# Designing a minibinder against a CheW-like domain

The starting design is a 71-residue minibinder, an N-terminal loop followed by two helices. Its target is a CheW-like domain-containing protein from Alphaproteobacteria.

Target sequence: MASLQIIIFDVCGTACALHRSAVREFLPLPRLWRPPAMPRPVAGFFNLGGDAVPVLRLDVLFGLQKAEDAPEADLYRHLILIGAGGSAGPSALLVDRVLDVATVNAAQLSDVKQAETLNGCVEAEVTWGDRLVHLLSAERILLREEQQALAELGRQAQSRLDEWAVSA

Starting binder: MSDYFGFRDEDYSEDDRIYEEFLRALRERFRALWRRVDPDDDDDIRRLIRAFDRLSEEAVEEYRRRLRERR

Backbone model:
């Protein structure tokens, strides 16, 4: 009955999706600030309109990470900008490629067992063509302890960004 | 200044600056396309996704060409 619009993307050969409403825009991957001692899934931060925005590596979160790629590989990878829940600002997800958009019926979604899913953030699965697509919950991509560590790093990144804005 | 750019640190290089110039230009073209998309029309969004891929590939090839010329 209800229709869902989803954005489908690739993470190391695994097809994932987000609700279209969670996606604010697609961005190319800029140069990132990489503080020491980041949680492994954090690739760094970039400046978006004066705000330091964290970039999250979904391949790392899902345990699918390849060995470190050649520097040129990053030029083809994209960011999916998502809105934050609660008090956190926006975040960007680093993916290999945005693949498609689809409208599916909610009845086509199948339930998943949280303990057996990618970092526990898969809310449903749906078949798209001959592929199984993992529909992610943007709100659940990070565990609470990771959220806390990211918030602390975000304050550092914002302070550094503010220094550059003043000197510019 | 720009509402999109990377961070500068002690490792920020001329290559990083050139890369950011390409990315800023690319994003402005992409934002222009995004503003014209009907958010309820899958075909519009699909065309945007394909356009973004094509524009990204063009930017990468031009960036690679510029790097080769600097050597």
């Amino acid at each position: 009955m209800a229709s869902l619009q989803i954005i489908i993307f690739d993470v190391c050969g695994t097809a994932c999706a987000l609700h279209r409403s969670a996606v604010r825009e697609f961005l190319p991957l800029p140069r990132l600030w990489r503080p020491p001692a980041m949680p492994r899934p954090v690739a760094g931060f970039f400046n978006l309109g004066g705000d330091a925005v964290p970039v999250l590596r979904l391949d790392v979160l899902f345990g699918l990470q390849k060995a470190e790629d050649a520097p040129e590989a990053d030029l083809y990878r994209h960011l999916i900008l998502i809105g934050a829940g609660g008090s956190a600002g926006p975040s960007a997800l680093l993916v290999d490629r945005v693949l498609d958009v689809a409208t599916v019926n909610a009845a086509q979604l199948s339930d998943v067992k949280q303990a057996e899913t990618l970092n526990g953030c898969v809310e449903a699965e749906v078949t798209w063509g001959d592929r199984l697509v993992h529909l992610l919950s943007a709100e659940r991509i990070l565990l609470r302890e990771e959220q806390q560590a990211l918030a602390e790093l975000g304050r550092q990144a914002q302070s550094r960004l503010d220094e550059w804005a003043v000197s510019a | 200044m720009s509402d999109y750019f990377g961070f500068r640190d002690e490792d920020y290089s001329e290559d990083d600056r050139i890369y950011e110039e390409f990315l800023r230009a690319l994003r402005e073209r992409f934002r222009a396309l995004w503003r014209r998309v009907d958010p309820d029309d899958d075909d519009d969004i699909r065309r945007l996704i394909r356009a973004f891929d094509r524009l990204s590939e063009e930017a990468v090839e031009e960036y690679r060409r510029r790097l080769r010329e600097r050597r």

The binder's opening loop runs along target Asn47 and Gly49 and reaches the helix bearing target Leu161 and Trp164. Helix 1 lies over the target's Pro28 to Arg31 loop, while helix 2 extends from target Val101, across Phe26, to Leu75 and Tyr76. Every structure and every effect on binding described here is computed, not measured. Each mutation is made in the working design, the best so far, and compared with it.

## 1. D40G

With D40G, predicted binding is improved. Binder position 40 lies in the loop between the helices and only grazes target Gln5, whether as aspartate or glycine. Elsewhere, binder Asp53 gains packing against target His78, and binder Glu61 against target Tyr76. Glycine allows backbone angles that other residues disfavor, so it may let helix 2 settle more comfortably. D40G enters the working design.

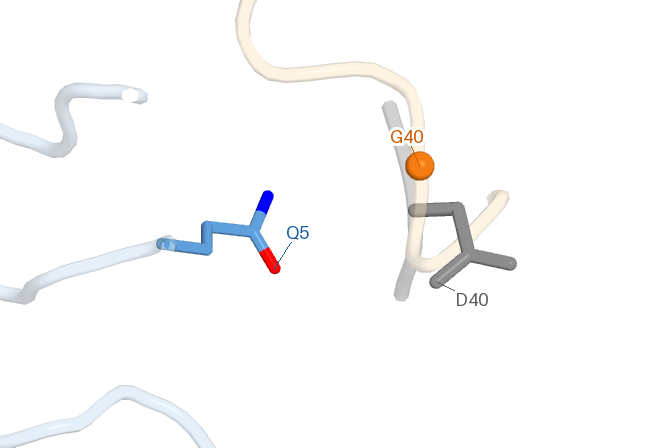
D40G near target Gln5, with the old side chain in gray, the new one in orange and target residues in blue. In every panel, a dashed line is a polar contact in that particular model; only those that persist from model to model count as bonds in the text.

## 2. F7L

F7L is predicted to destabilize the complex. The binder's Phe7 packs among target Trp33, Phe45, Phe46, Ala157 and Leu161, and its backbone hydrogen-bonds to target Arg31. Leucine merely brushes Arg31. The pose shifts, and the salt bridges from binder Asp9 and Arg27 to target Arg31 and Glu25 break. This pocket seems to need more than leucine's smaller, nonaromatic surface, and Phe7 stays.

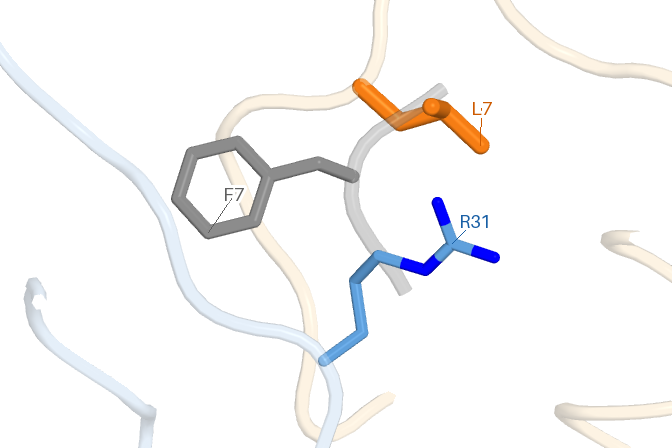
F7L beside target Arg31, with the old binder laid onto the new pose.

## 3. G6L

G6L leaves predicted binding unchanged. Gly6, in the binder's opening loop, has only glancing contact with target Asn47 and Leu161, whereas leucine packs on target Pro30 and Arg31. There is room for a side chain, but the added packing may be offset by lost backbone freedom. The working design keeps glycine.

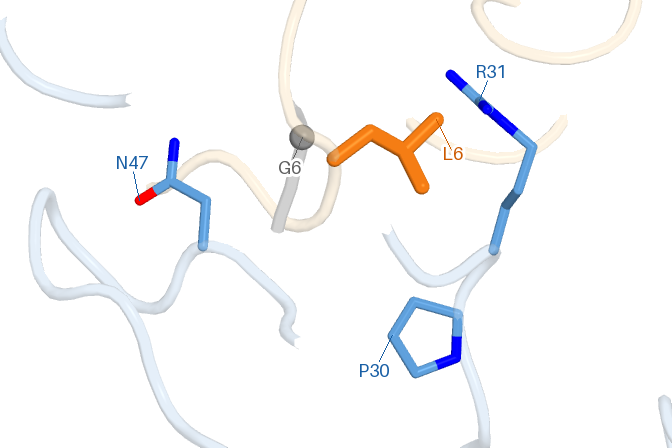
G6L with target Pro30, Arg31 and Asn47.

## 4. F5W

F5W is expected to make little difference. Either ring at this binder loop position packs on target Leu27 and Pro30. The backbone hydrogen bond from position 5 to target Asn47 disappears, but binder Tyr4 forms one to the same residue. The larger ring apparently does the same job as the smaller, and Phe5 remains.

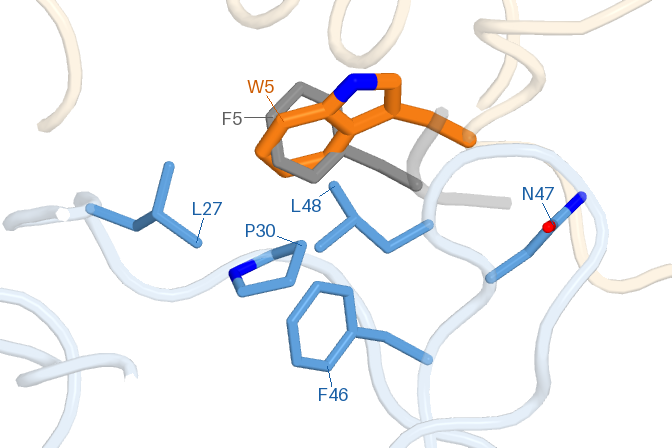
F5W among target Leu27, Pro30, Phe46, Asn47 and Leu48.

## 5. R27I

Predicted binding holds steady with R27I. In binder helix 1, Arg27 forms a salt bridge with target Glu25 and packs on target Leu27 and Leu48. Isoleucine gives up the charge and packs on target Leu27 and Pro28. Nonpolar contact can plausibly stand in for the ion pair here, though with no net gain, so arginine is retained.

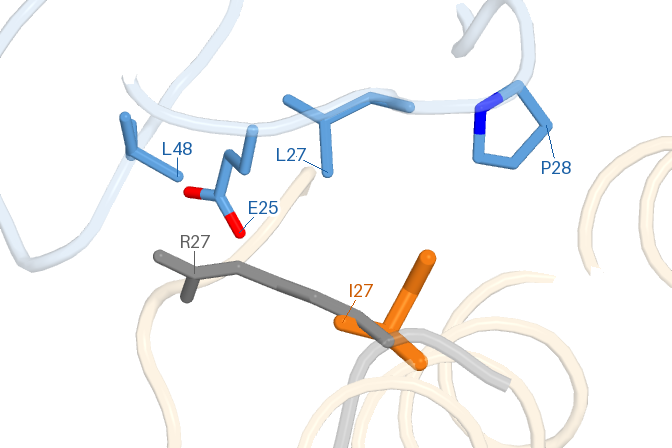
R27I with target Glu25, Leu27, Pro28 and Leu48.

## 6. I49M

I49M is expected to hurt binding. From binder helix 2, Ile49 packs on target Phe26, Val98 and Asp100. Methionine keeps these partners and also reaches target Ile7 and Val101, but binder Arg46 loses its packing on target Asp100, and binder Asp53 on target His78. A longer, more flexible side chain may disturb a snug fit even while touching more of the target. Ile49 stays.

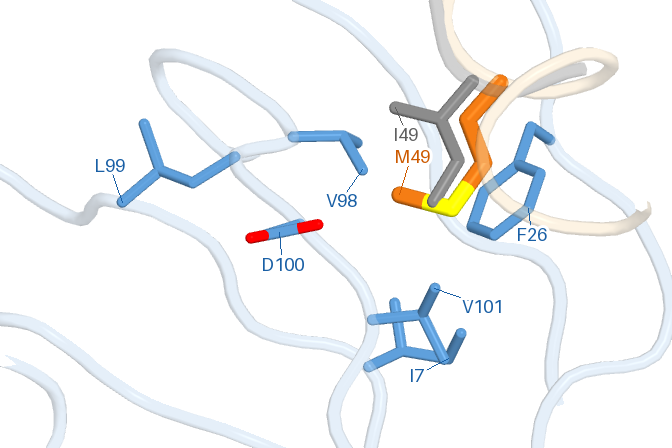
I49M against target Ile7, Phe26, Val98, Leu99, Asp100 and Val101.

## 7. Y4M

With Y4M, predicted binding is reduced. The binder's Tyr4 rests only lightly against target Asn47, Leu48 and Gly49, and methionine makes no lasting contact. Yet the pose shifts: binder Phe5 moves onto target Trp33 and Phe45, binder Asp9 loses its salt bridge to target Arg31, and binder Tyr19 its hydrogen bond to the target Leu29 backbone. Tyrosine may help position the opening loop, and it is kept.

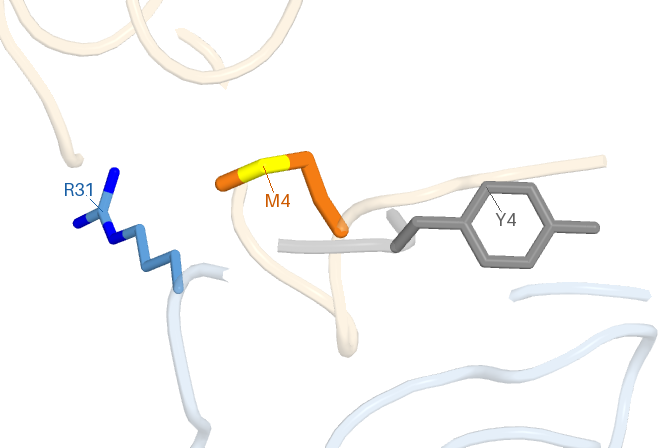
Y4M and target Arg31, with the old binder laid onto the new pose.

## 8. E61P

The E61P mutation is predicted to destabilize the complex. Glu61, in binder helix 2, hydrogen-bonds to and packs on target Tyr76. Proline does neither, and binder Arg64 also loses its hydrogen bond and packing there. Proline lacks the amide hydrogen a helix relies on, so local distortion could explain why the damage spreads to the next turn. The mutation is dropped.

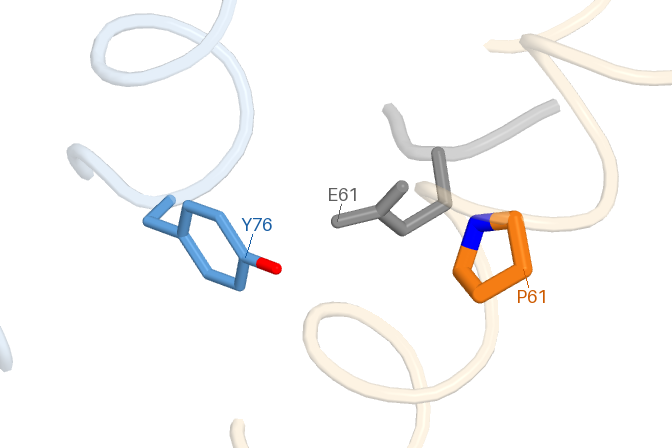
E61P next to target Tyr76.

## 9. R46N

R46N lowers predicted binding. Arg46, early in binder helix 2, forms a salt bridge with target Asp100, packs on Asp100 and Val101, and hydrogen-bonds to the Val101 backbone. Asparagine hydrogen-bonds to both residues, but the ion pair and packing are gone. Arginine's charge and length probably suit this acidic spot better, and it remains.

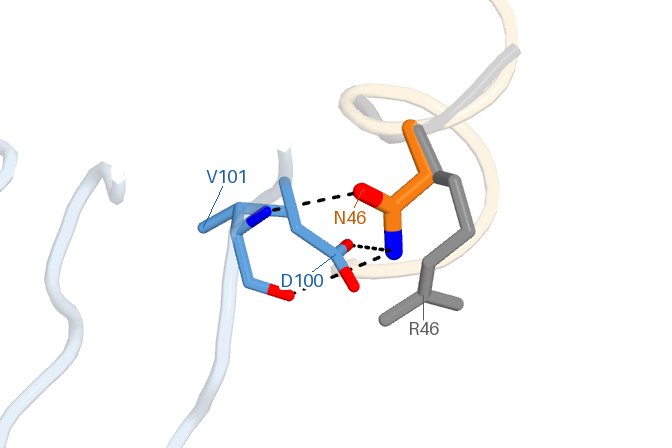
R46N facing target Asp100 and Val101.

## 10. V60A

For V60A, predicted binding is unchanged. Alanine at this position in binder helix 2 still packs on target Leu75 and Tyr76, as valine does. A small side chain seems sufficient, and alanine's preference for helices may make up for the lost bulk. The working design keeps Val60.

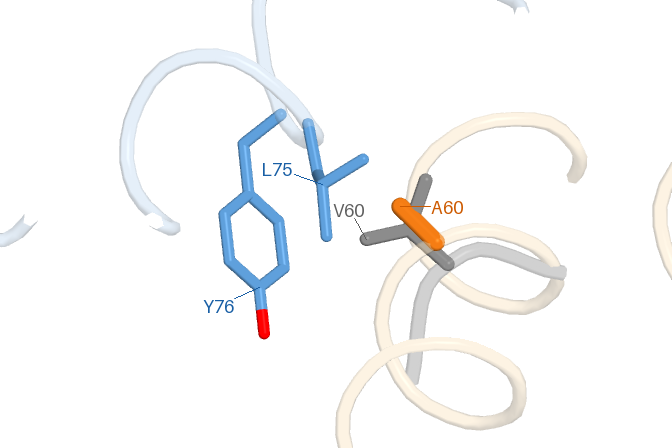
V60A against target Leu75 and Tyr76.

## 11. R31E

R31E is expected neither to help nor to hurt. The binder's Arg31, in helix 1, packs on target Glu25, while glutamate has no persistent target partner. That even a charge reversal is tolerated suggests this contact is peripheral. The mutation is not carried forward.

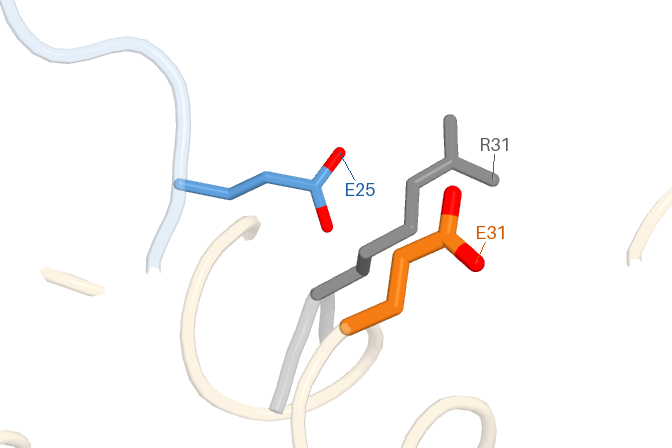
R31E near target Glu25.

## 12. F30M

F30M is predicted to stabilize the complex. Neither residue at this position in binder helix 1 keeps contact with the target. Elsewhere, binder Asp3 gains a hydrogen bond to the target Gly49 backbone, and binder Asp53 loses its packing on target His78. These contacts do not explain the gain, which might come from packing within the binder. The working design now carries D40G/F30M.

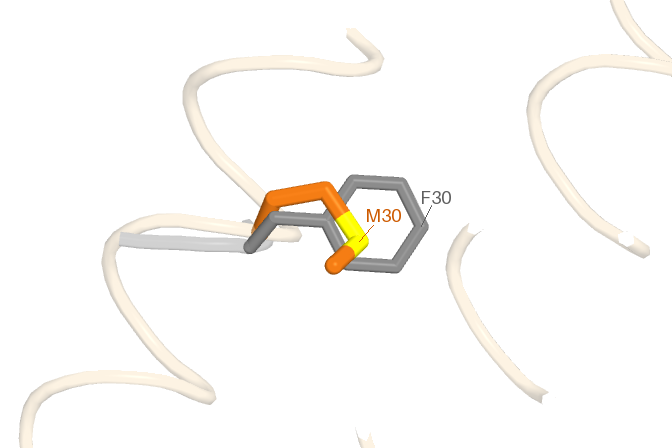
F30M, with no target residue close enough to be drawn.

## 13. D3S

D3S has no appreciable effect on predicted binding. Serine gives up the hydrogen bond from binder Asp3 to the target Gly49 backbone and only skims target Asn47, while binder Tyr4 gains packing on Gly49. That hydrogen bond, near the binder's N-terminus, therefore looks dispensable. Asp3 is left in place.

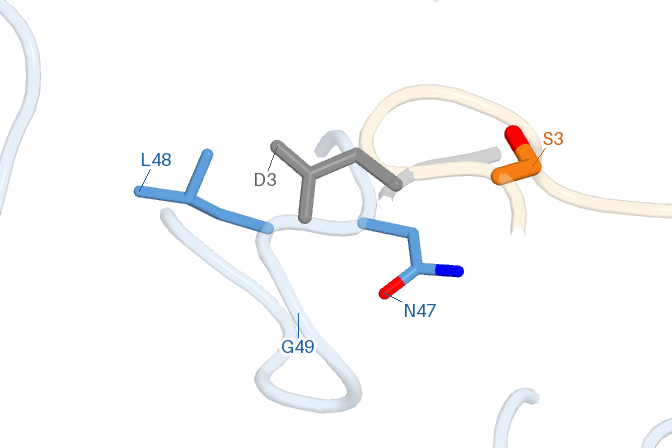
D3S with target Asn47, Leu48 and Gly49.

## 14. F7W

F7W is expected to help binding. In the current working design, binder Phe7 packs only on target Trp33. Tryptophan packs on target Leu32, Trp33, Phe46, Asn47, Arg160 and Leu161, and its backbone hydrogen-bonds to target Arg31. Binder Tyr4 and Gly6 also gain backbone hydrogen bonds to target Gly49 and Asn47, respectively.

Together with F7L, this suggests that a large aromatic surface fills the pocket and steadies the surrounding loop. F7W joins the working design.

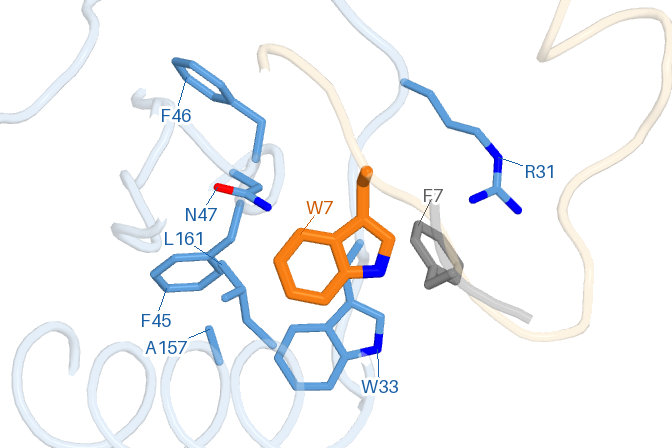
F7W among target Arg31, Trp33, Phe45, Phe46, Asn47, Ala157 and Leu161, with the old binder laid onto the new pose.

## 15. R8P

Predicted binding is reduced by R8P. Binder Arg8 makes only faint contact with target Arg31 and Trp164, whereas proline packs on target Leu161 and Trp164. However, the neighboring binder Trp7 loses its backbone hydrogen bond to target Arg31 and its packing on target Leu32 and Asn47. Proline's rigid backbone probably compromises the tryptophan's fit, so Arg8 stays.

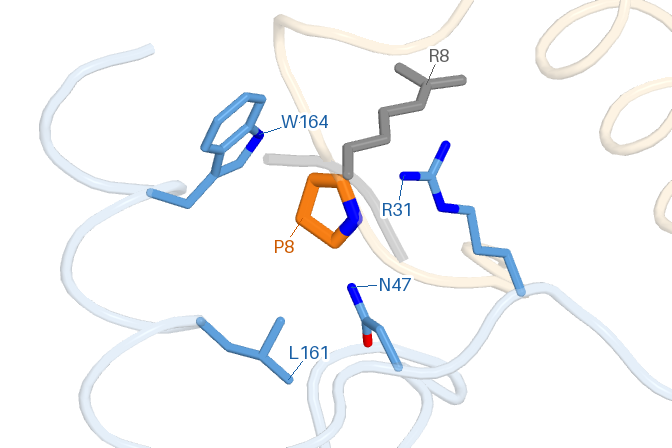
R8P with target Arg31, Asn47, Leu161 and Trp164.

## 16. S2R

With S2R, predicted binding stays about the same. Serine and arginine alike scarcely reach target Gly49 from the tip of the binder's opening loop. The position appears to contribute little, and Ser2 is retained.

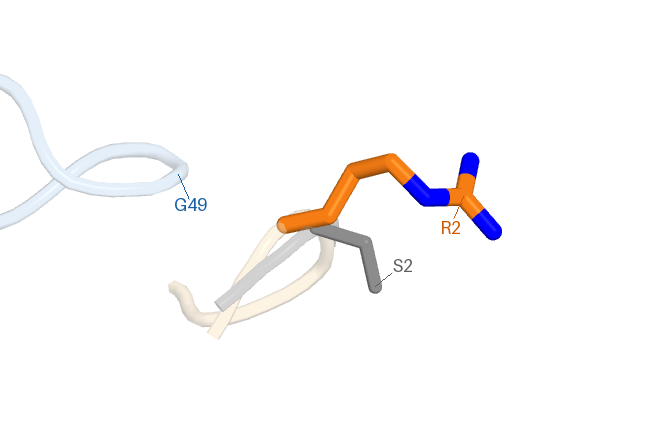
S2R near target Gly49.

## The resulting design

The best design overall carries F7W/F30M/D40G. Its predicted binding is far better than that of the starting design, and its interface is modelled with confidence.

Final binder: MSDYFGWRDEDYSEDDRIYEEFLRALRERMRALWRRVDPGDDDDIRRLIRAFDRLSEEAVEEYRRRLRERR

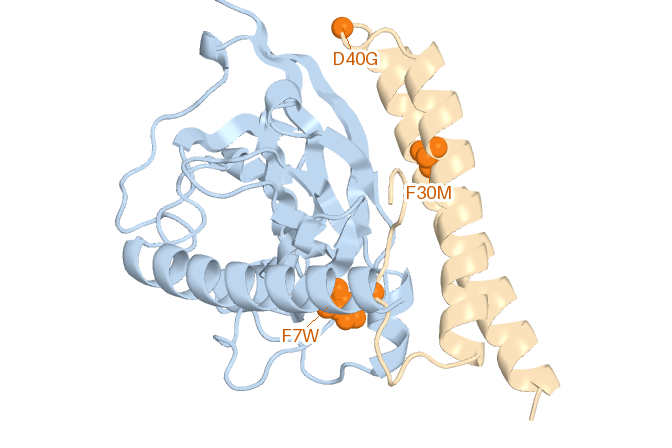
The whole final complex, with the target in pale blue, the binder in pale orange and side chains that differ from the start as orange spheres.

## What this target wants from a binder

The predictions favor a large aromatic at binder position 7, with tryptophan the best of those tried, in the pocket around target Trp33, Phe46 and Leu161. They also favor keeping Tyr4 in a loop whose backbone can hydrogen-bond to target Asn47 and Gly49. Either phenylalanine or tryptophan serves at position 5.

Along helix 2, the preferred residues are a long, positive Arg46 facing target Asp100, a compact, branched Ile49 against target Phe26 and Val98, and a helix-compatible Glu61 which, with binder Arg64, holds target Tyr76. The model also places binder Tyr19, Leu23 and Phe52 on the nonpolar patch around target Pro28 and Pro30, and binder Asp9 and Asp16 against target Arg31, although these binder positions are untested.

Glycine at 40 and methionine at 30 are favored too, probably through the binder's own structure, while positions 2, 3, 6, 27, 31 and 60 tolerate the substitutions tried. The predictions argue against leucine at 7, methionine at 4 or 49, asparagine at 46, and proline at 8 or 61. An added contact appears to be worth little if it unseats its neighbors.